# Nanobody designs against RuvC

The target was the crossover junction endodeoxyribonuclease RuvC from Acidiphilium cryptum.

Target sequence: MPIRARIIGIDPGLRFTGFGIIEADGNRLRHVADGVIATDGAAAVAERLHTLDAALARLLATYAPDHAAVEETYVNRNATATLKLGYARGVALLAPARAGIAVAEYGAKTVKRAVVGTGAAEKDQVALMVRRLLPGAAITRADAADALAVAICHAHHLATASRVPAA

Starting nanobody, numbered sequentially along the chain: EVQLVESGGGLVQAGGSLRLSCAASGSSISGFDLRWYRQAPGKQRELVASIYSTGRTRYVDSVKGRFTISRDNAENTLYLQMNSLKPEDTAVYYCWDVIMLSGSGNYWGQGTQVTVSS

Structure prediction before any mutation:
């Protein structure tokens, strides 16, 4: 029976969090779902985090992934924006961990290298390569494409780890 | 995937009441974070009310005490009870899920028109 891993990739953000779910079967990747969780920008931070947490719990229950992979989102803004991104990232790590799901973290350059072959890749190059690696996926949002890239990155790491001899 | 369809709008005199419905299909909405938005002509869509997975609700100040958001899990339907309606409540009303799957299209369906005459 072939070993399959279902992976949720998460691109955290307080206002928008991207998610992407794939199945990896050896070197084969299959798109399962992708999208964005959008919080209420007028709500207090704690309520936005609760929305994110509840939405992630729904996704985890619905798709039952074996692994979660979380990316550090680019921070090219002031310290306040960096802090709020950290809150969202904390929830994105906690939700799958609480569900007993193995959680991995990847830096942006690592994700780019895994998908495009260079850590300096442009945003549209990542999205283009994600579409090529997951044919038939109707990816319409950048945050979702980024989340799928994180999942693909993790799938490559799992494939590498599975080749390590047990004996 | 869940699909949401709004209904229950109409023409009503100021001071009147309407109950909007948002019928869900394809999945249970039990435990969903759901919202009502409205869009008046020439204006941006604005949040009206939210219901969280916990059952807690929030309202924008302009509708507090007049509007009530609720959920009926047995009917798989979100409601907006609108009382003491004012002409400024005139808008197309939309219901919304916080999870936006790709390939689902825009969450903004046709909406339901509410027109409040003086």
């Amino acid at each position: 029976m072939p070993i399959r891993a279902r992976i949720i990739g998460i691109d955290p953000g307080l206002r928008f969090t991207g998610f992407g779910i794939i199945e990896a079967d050896g070197n084969r990747l299959r798109h399962v779902a992708d999208g964005v969780i959008a919080t209420d920008g007028a709500a207090a931070v704690a309520e936005r985090l609760h929305t994110l947490d509840a939405a992630l719990a729904r996704l985890l229950a619905t798709y039952a992934p074996d692994h979660a992979a979380v990316e550090e989102t680019y921070v090219n803004r002031n310290a306040t924006a960096t802090l709020k991104l950290g809150y969202a990232r904390g929830v994105a790590l906690l939700a799958p961990a609480r569900a007993g799901i193995a959680v991995a973290e990847y830096g942006a350059k690592t994700v780019k290298r895994a998908v495009v072959g260079t850590g300096a890749a442009e945003k549209d190059q990542v999205a283009l390569m994600v579409r090529r690696l997951l044919p038939g996926a109707a990816i319409t949002r950048a945050d979702a494409a980024d989340a799928l890239a994180v999942a693909i990155c993790h799938a490559h790491h799992l494939a590498t780890a599975s080749r390590v001899p047990a004996a | 995937e869940v699909q949401l369809v709004e209904s229950g709008g109409g023409l009503v005199q100021a001071g009147g009441s309407l109950r909007l419905s948002c019928a869900a299909s394809g999945s249970s909405i039990s435990g969903f974070d759901l919202r009502w938005y409205r869009q008046a002509p020439g204006k941006q869509r604005e949040l009206v009310a939210s219901i969280y997975s916990t059952g807690r609700t929030r309202y924008v100040d302009s509708v507090k005490g007049r509007f009530t958001i609720s959920r009926d899990n047995a009917e798989n339907t979100l409601y907006l009870q609108m009382n003491s309606l004012k002409p400024e409540d005139t808008a197309v009303y939309y219901c919304w899920d916080v999870i936006m799957l790709s390939g689902s299209g825009n969450y903004w369906g046709q909406g339901t028109q509410v027109t409040v005459s003086s």

All structures and binding outcomes here were computed, and none was measured.

## CDR1 and CDR3 along the target helix

The first design combined D33E and R35T in CDR1 and was predicted to be neutral. Glutamate kept the aspartate's hydrogen bond and packing with target T51. The binder's R35 had only grazed target A38, T39 and D40, so little seemed to be lost when threonine made no lasting contact. The starting sequence remained the best design so far.

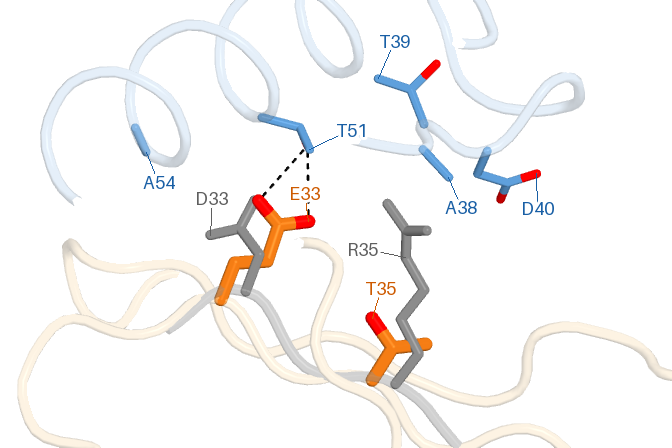
D33E and R35T near target A38, D40 and T51, with old side chains in gray, new ones in orange and target residues in blue. Only one of the repeated predictions is pictured each time, with dashes for its possible hydrogen bonds; the discussion ignores those that don't recur across predictions.

F32L in CDR1 with I99D in CDR3 came out far behind in the prediction and was discarded. The binder's F32 had rested against target R58, and its I99 against target F19, A55, R58 and L59, but the variant could not be placed reliably on the target. A carboxylate in that largely hydrophobic patch was a plausible cause, though neither substitution was tested alone.

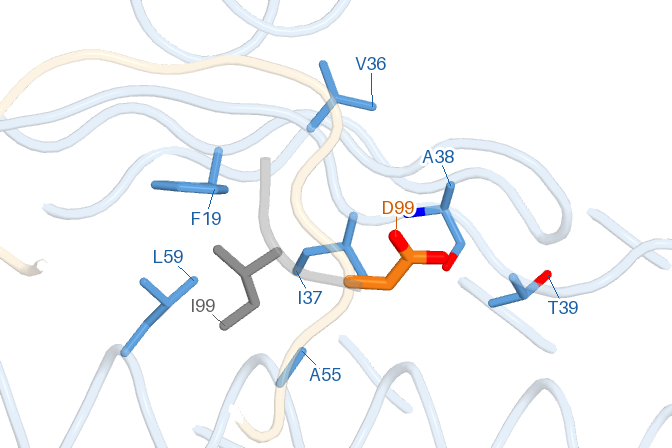
I99D beside target F19, V36, A55 and L59.

S27W in CDR1 was predicted to be deleterious and was set aside. Serine had made no stable contact, and tryptophan only brushed target R58, while the binder's R35 settled against target T39. These small gains did not explain the decline.

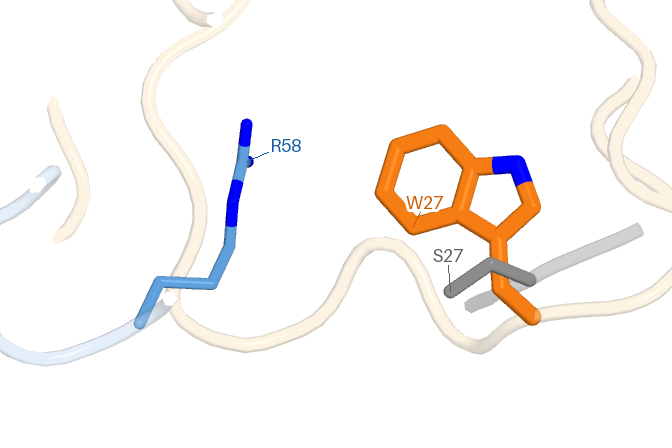
S27W beside target R58.

Pairing S27W with M100R in CDR3 was expected to help, and this became the best design so far. Unlike the original serine, tryptophan now packed against target R58 and T62. Arginine kept methionine's backbone hydrogen bond and packing with target V36. Elsewhere, binder F32 reached target A54, binder Y52 reached target A43, and binder T54 formed a hydrogen bond to target E47. Since S27W alone had fallen behind, M100R made the difference in this background, perhaps by shifting how the binder sat, as its own contacts were unchanged.

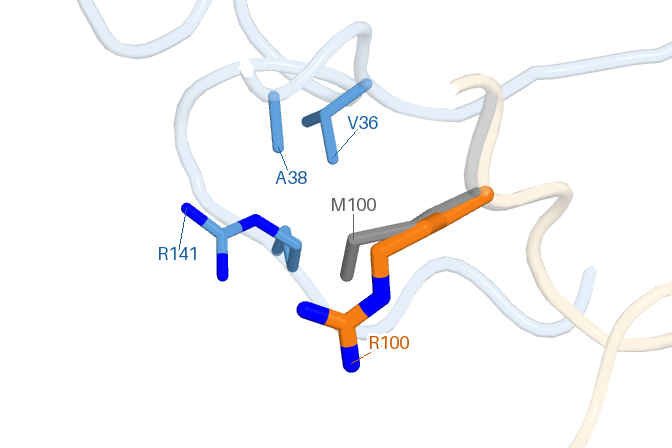
M100R near target V36, A38 and R141.

Adding S28T and F32V, both in CDR1, was predicted to be beneficial, and both were carried forward. Threonine retained the backbone hydrogen bond to target R58, and valine lay against target A54 and R58 as phenylalanine had. The binder's R35 lost a hydrogen bond to the backbone of target A38. The contacts offered no clear reason for the gain, but an aromatic ring appeared unnecessary at binder position 32.

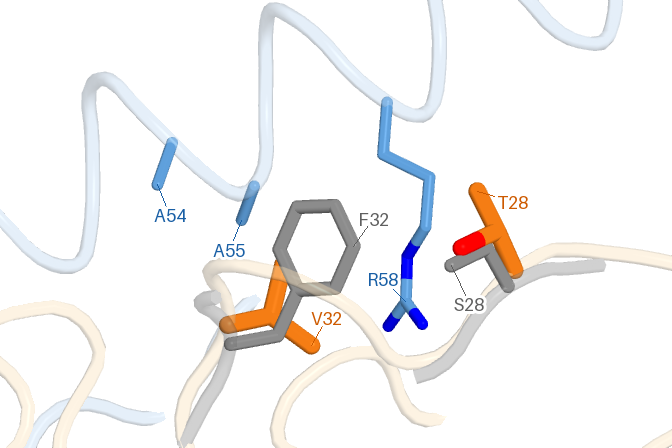
F32V and S28T beside target A54, A55 and R58.

## CDR3 and the neighbouring loops

W96L, at the base of CDR3, came out behind in the prediction and was not kept. Tryptophan had packed against target A38, whereas leucine had no persistent partner. Binder R35 gained contacts with target A38 and T39, and binder R58 with target A43. However, binder T28 lost its hydrogen bond to target R58, and binder T54 let go of target E47 and H50. The large ring may have helped to hold the loops in position.

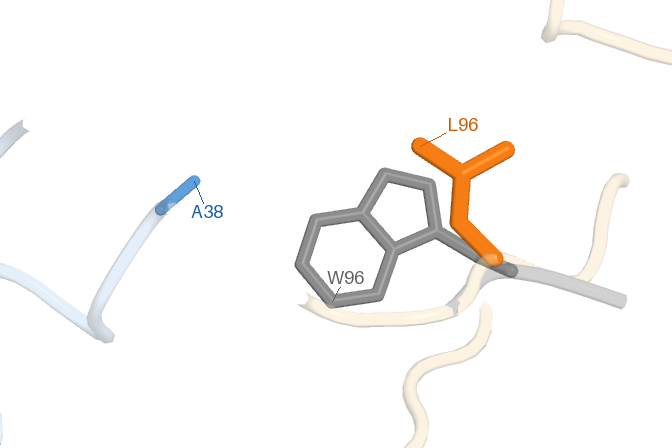
W96L beside target A38.

With T57I in CDR2, the design came out ahead in the prediction and became the best so far. Neither threonine nor isoleucine made lasting contact with the target. The visible change was a new hydrogen bond from binder S102 to the backbone of target D34, so any benefit was probably indirect.

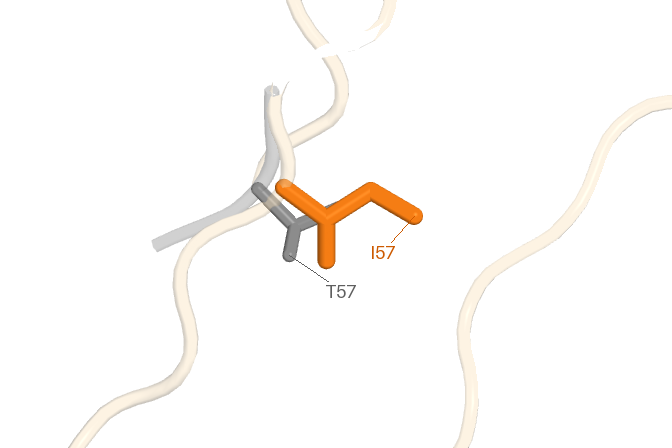
T57I, with no target residue near enough to be drawn.

D33N in CDR1 together with G103F in CDR3 was expected to hurt badly, and both were dropped. Asparagine kept the hydrogen bond to target T51 but not the packing. Glycine had just reached target A138, and phenylalanine found no stable partner. Binder V32, S53 and T54 all lost contacts with the target helix, and binder R100 moved near the like charge of target R141. Replacing a flexible glycine could have distorted CDR3, but its effect could not be separated from that of D33N.

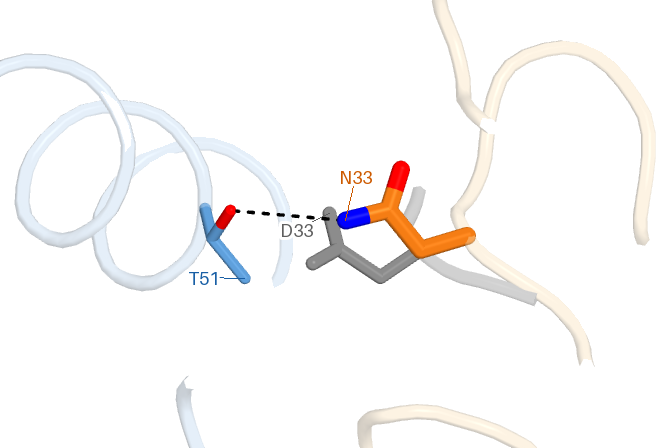
D33N beside target T51.

The CDR3 pair D97E and I99R was predicted to be strongly deleterious and was rejected. Binder D97 had formed a salt bridge with target R58, and binder I99 had nestled among target F19, A55 and L59. No dependable binding mode emerged for the variant. Both designs that put a charge at binder position 99 had now behaved this way, suggesting a need for a nonpolar side chain, although each carried a second substitution.

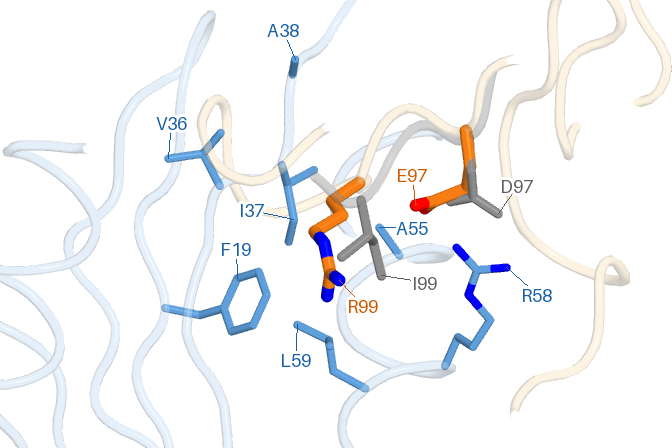
I99R and D97E, overlaid on the earlier design's pose, near target F19, A55, R58 and L59.

## CDR2 on the helix and CDR3 at the strand edge

T54D in CDR2 with S102N in CDR3 fell far behind in the prediction and was not retained. Binder T54 had hydrogen-bonded to target E47 and packed against target H50. Aspartate instead set a negative charge beside E47, which was likely to repel it. Asparagine kept most of serine's interactions with target D34, but traded a hydrogen bond to that residue's backbone for one to the backbone of target A138. Binder D33 also lost its hold on target T51.

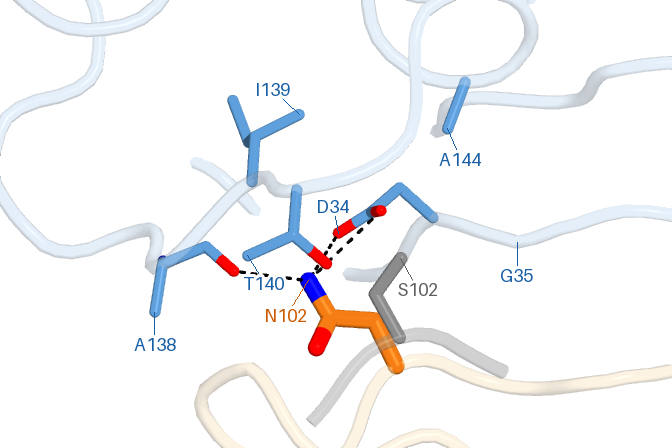
S102N near target D34, G35, A138 and T140.

Combining T54N with D97E was also expected to hurt greatly, leaving the best design so far unchanged. Asparagine lost threonine's hydrogen bond to target E47 and only skimmed target H50. Glutamate preserved the salt bridge to target R58, yet binder T28, V32 and S53 each lost a contact along the helix. The longer acid may have displaced the binder, or asparagine may have fitted poorly despite being uncharged.

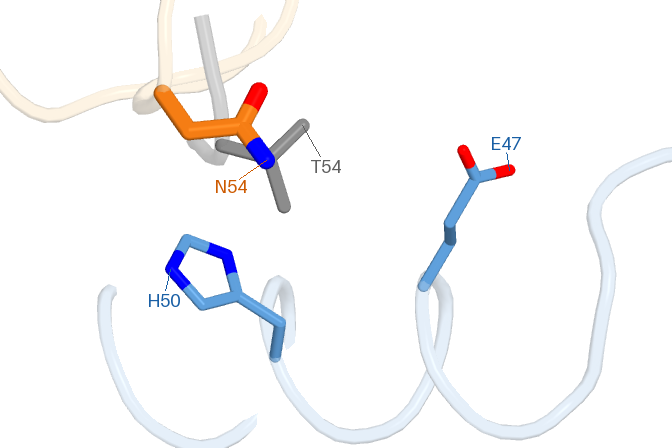
T54N beside target E47 and H50.

For R35Y in CDR1 with S102T in CDR3, the prediction was strongly deleterious, and neither was kept. Arginine had lightly touched target A38, T39 and D40, while tyrosine grazed only D40. Threonine added packing against target I139 and T140 but, like asparagine before it, lost a hydrogen bond that serine had made to the backbone of target D34. Binder V32 and S53 again lost helix contacts. Serine's small size may have suited this spot, though the tyrosine could also have been responsible.

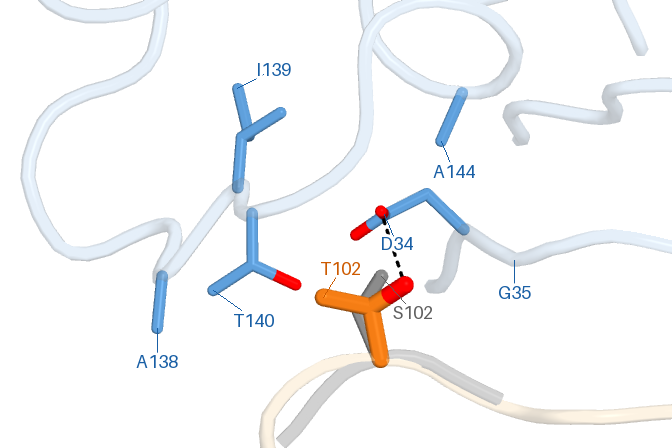
S102T near target D34, I139 and T140.

The CDR1 substitutions T28N and D33R came out well behind in the prediction, by a large margin, and were discarded. Asparagine kept the backbone hydrogen bond to target R58 but lost threonine's packing there. Arginine formed a salt bridge with target D40 and still leaned on target T51, without aspartate's hydrogen bond to it. Binder V32, S53 and T54 lost helix contacts, and binder R100 approached target R141. The new salt bridge apparently did not compensate.

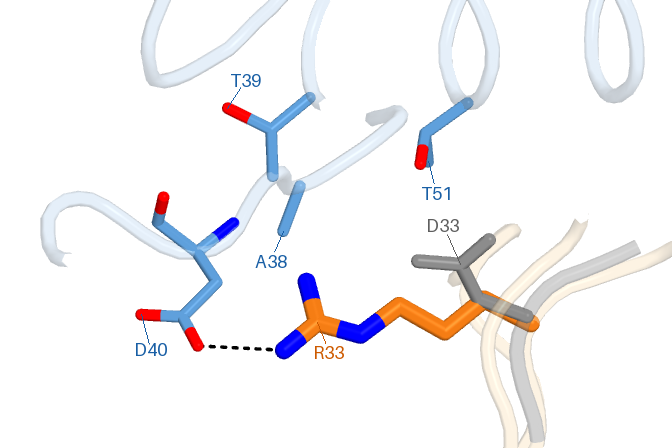
D33R near target A38, D40 and T51.

S53R in CDR2 with N106A in CDR3 was predicted to be highly deleterious and was dropped. Serine had hydrogen-bonded to the target H50 side chain and to the backbone of target H50 and T51. Arginine kept the side-chain bond and packed against target H50 and A54, but lost the bonds to the backbone, while binder Y52 came away from target D40 and E47. Binder position 106 had no steady contact in either form, so crowding by arginine was the more evident explanation, though an unproven one.

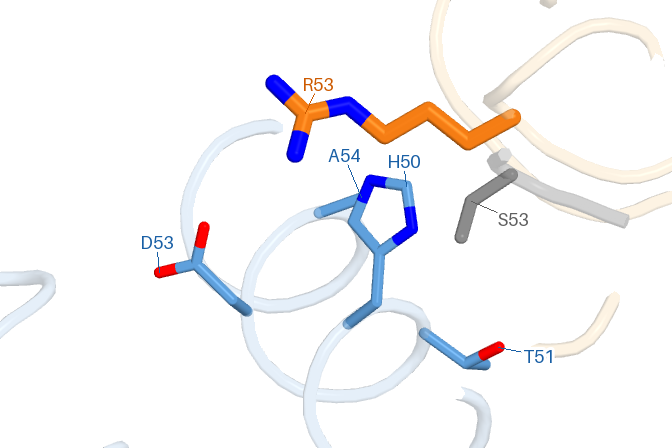
S53R beside target H50, T51, D53 and A54.

T54L in CDR2 together with W96L in CDR3 was expected to hurt, and the best design so far stood. Leucine at binder position 54 packed against target E47 and H50 but could not supply threonine's hydrogen bond. Leucine at 96 gave up tryptophan's faint contact with target A38, and binder S102 lost a hydrogen bond to the backbone of target D34. W96L had already fallen behind on its own in an earlier background, so the cost of T54L was uncertain.

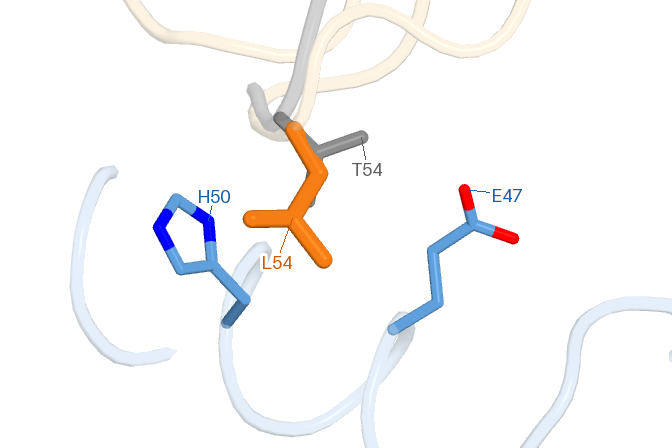
T54L beside target E47 and H50.

A design carrying S53Y in CDR2 and L101V in CDR3 came out far behind in the prediction and was not adopted. Tyrosine lay against target E47 and H50 but made none of serine's hydrogen bonds, and binder Y52 and T54 both lost contacts with target E47. Leucine had packed against target F19, which the shorter valine only brushed, along with nearby residues. Excess bulk at the helix and insufficient reach at the strand could both have contributed.

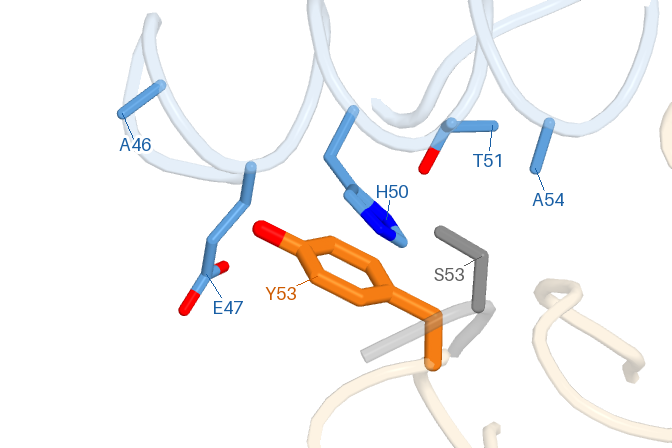
S53Y near target E47, H50, T51 and A54.

## The whole interface

The best design overall carried S27W, S28T, F32V, T57I and M100R. It came out far ahead of the start in the prediction, with a confidently modelled interface.

Final sequence: EVQLVESGGGLVQAGGSLRLSCAASGWTISGVDLRWYRQAPGKQRELVASIYSTGRIRYVDSVKGRFTISRDNAENTLYLQMNSLKPEDTAVYYCWDVIRLSGSGNYWGQGTQVTVSS

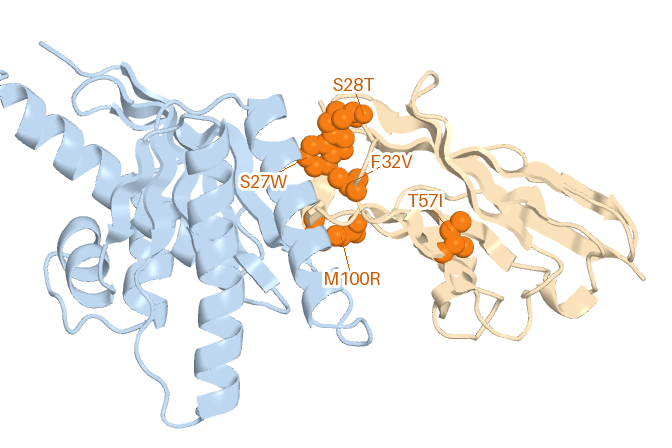
The final complex, with the target in pale blue, the binder in pale orange and the side chains that differ from the start as orange spheres.

The predictions favored a binder whose CDR3 paired with the target's strand edge, through backbone hydrogen bonds from binder V98, R100 and S102 to target A38, V36 and D34. Beside that strand, they favored hydrophobic I99 and L101 against target F19, with I99 also covering target A55 and L59. Target R58 was met by a salt bridge from binder D97 and by packing from binder W27, T28 and V32, although W27 came out ahead only alongside R100.

Along the rest of the helix, the favored side chains were mostly small and polar: an acid at binder 33 for target T51, serine at 53 for target H50 and T51, and threonine at 54 for target E47 and H50. Binder Y52 engaged target D40 and E47, and binder R56 formed a salt bridge with E47. Tryptophan at binder 96 and isoleucine at 57 were preferred despite little or no direct contact.

The predictions argued against a charge at binder 99, an acid facing target E47, bulky residues at binder 53 and anything larger than serine at 102. Each of these cautions came from paired substitutions, so they were inferences about single positions.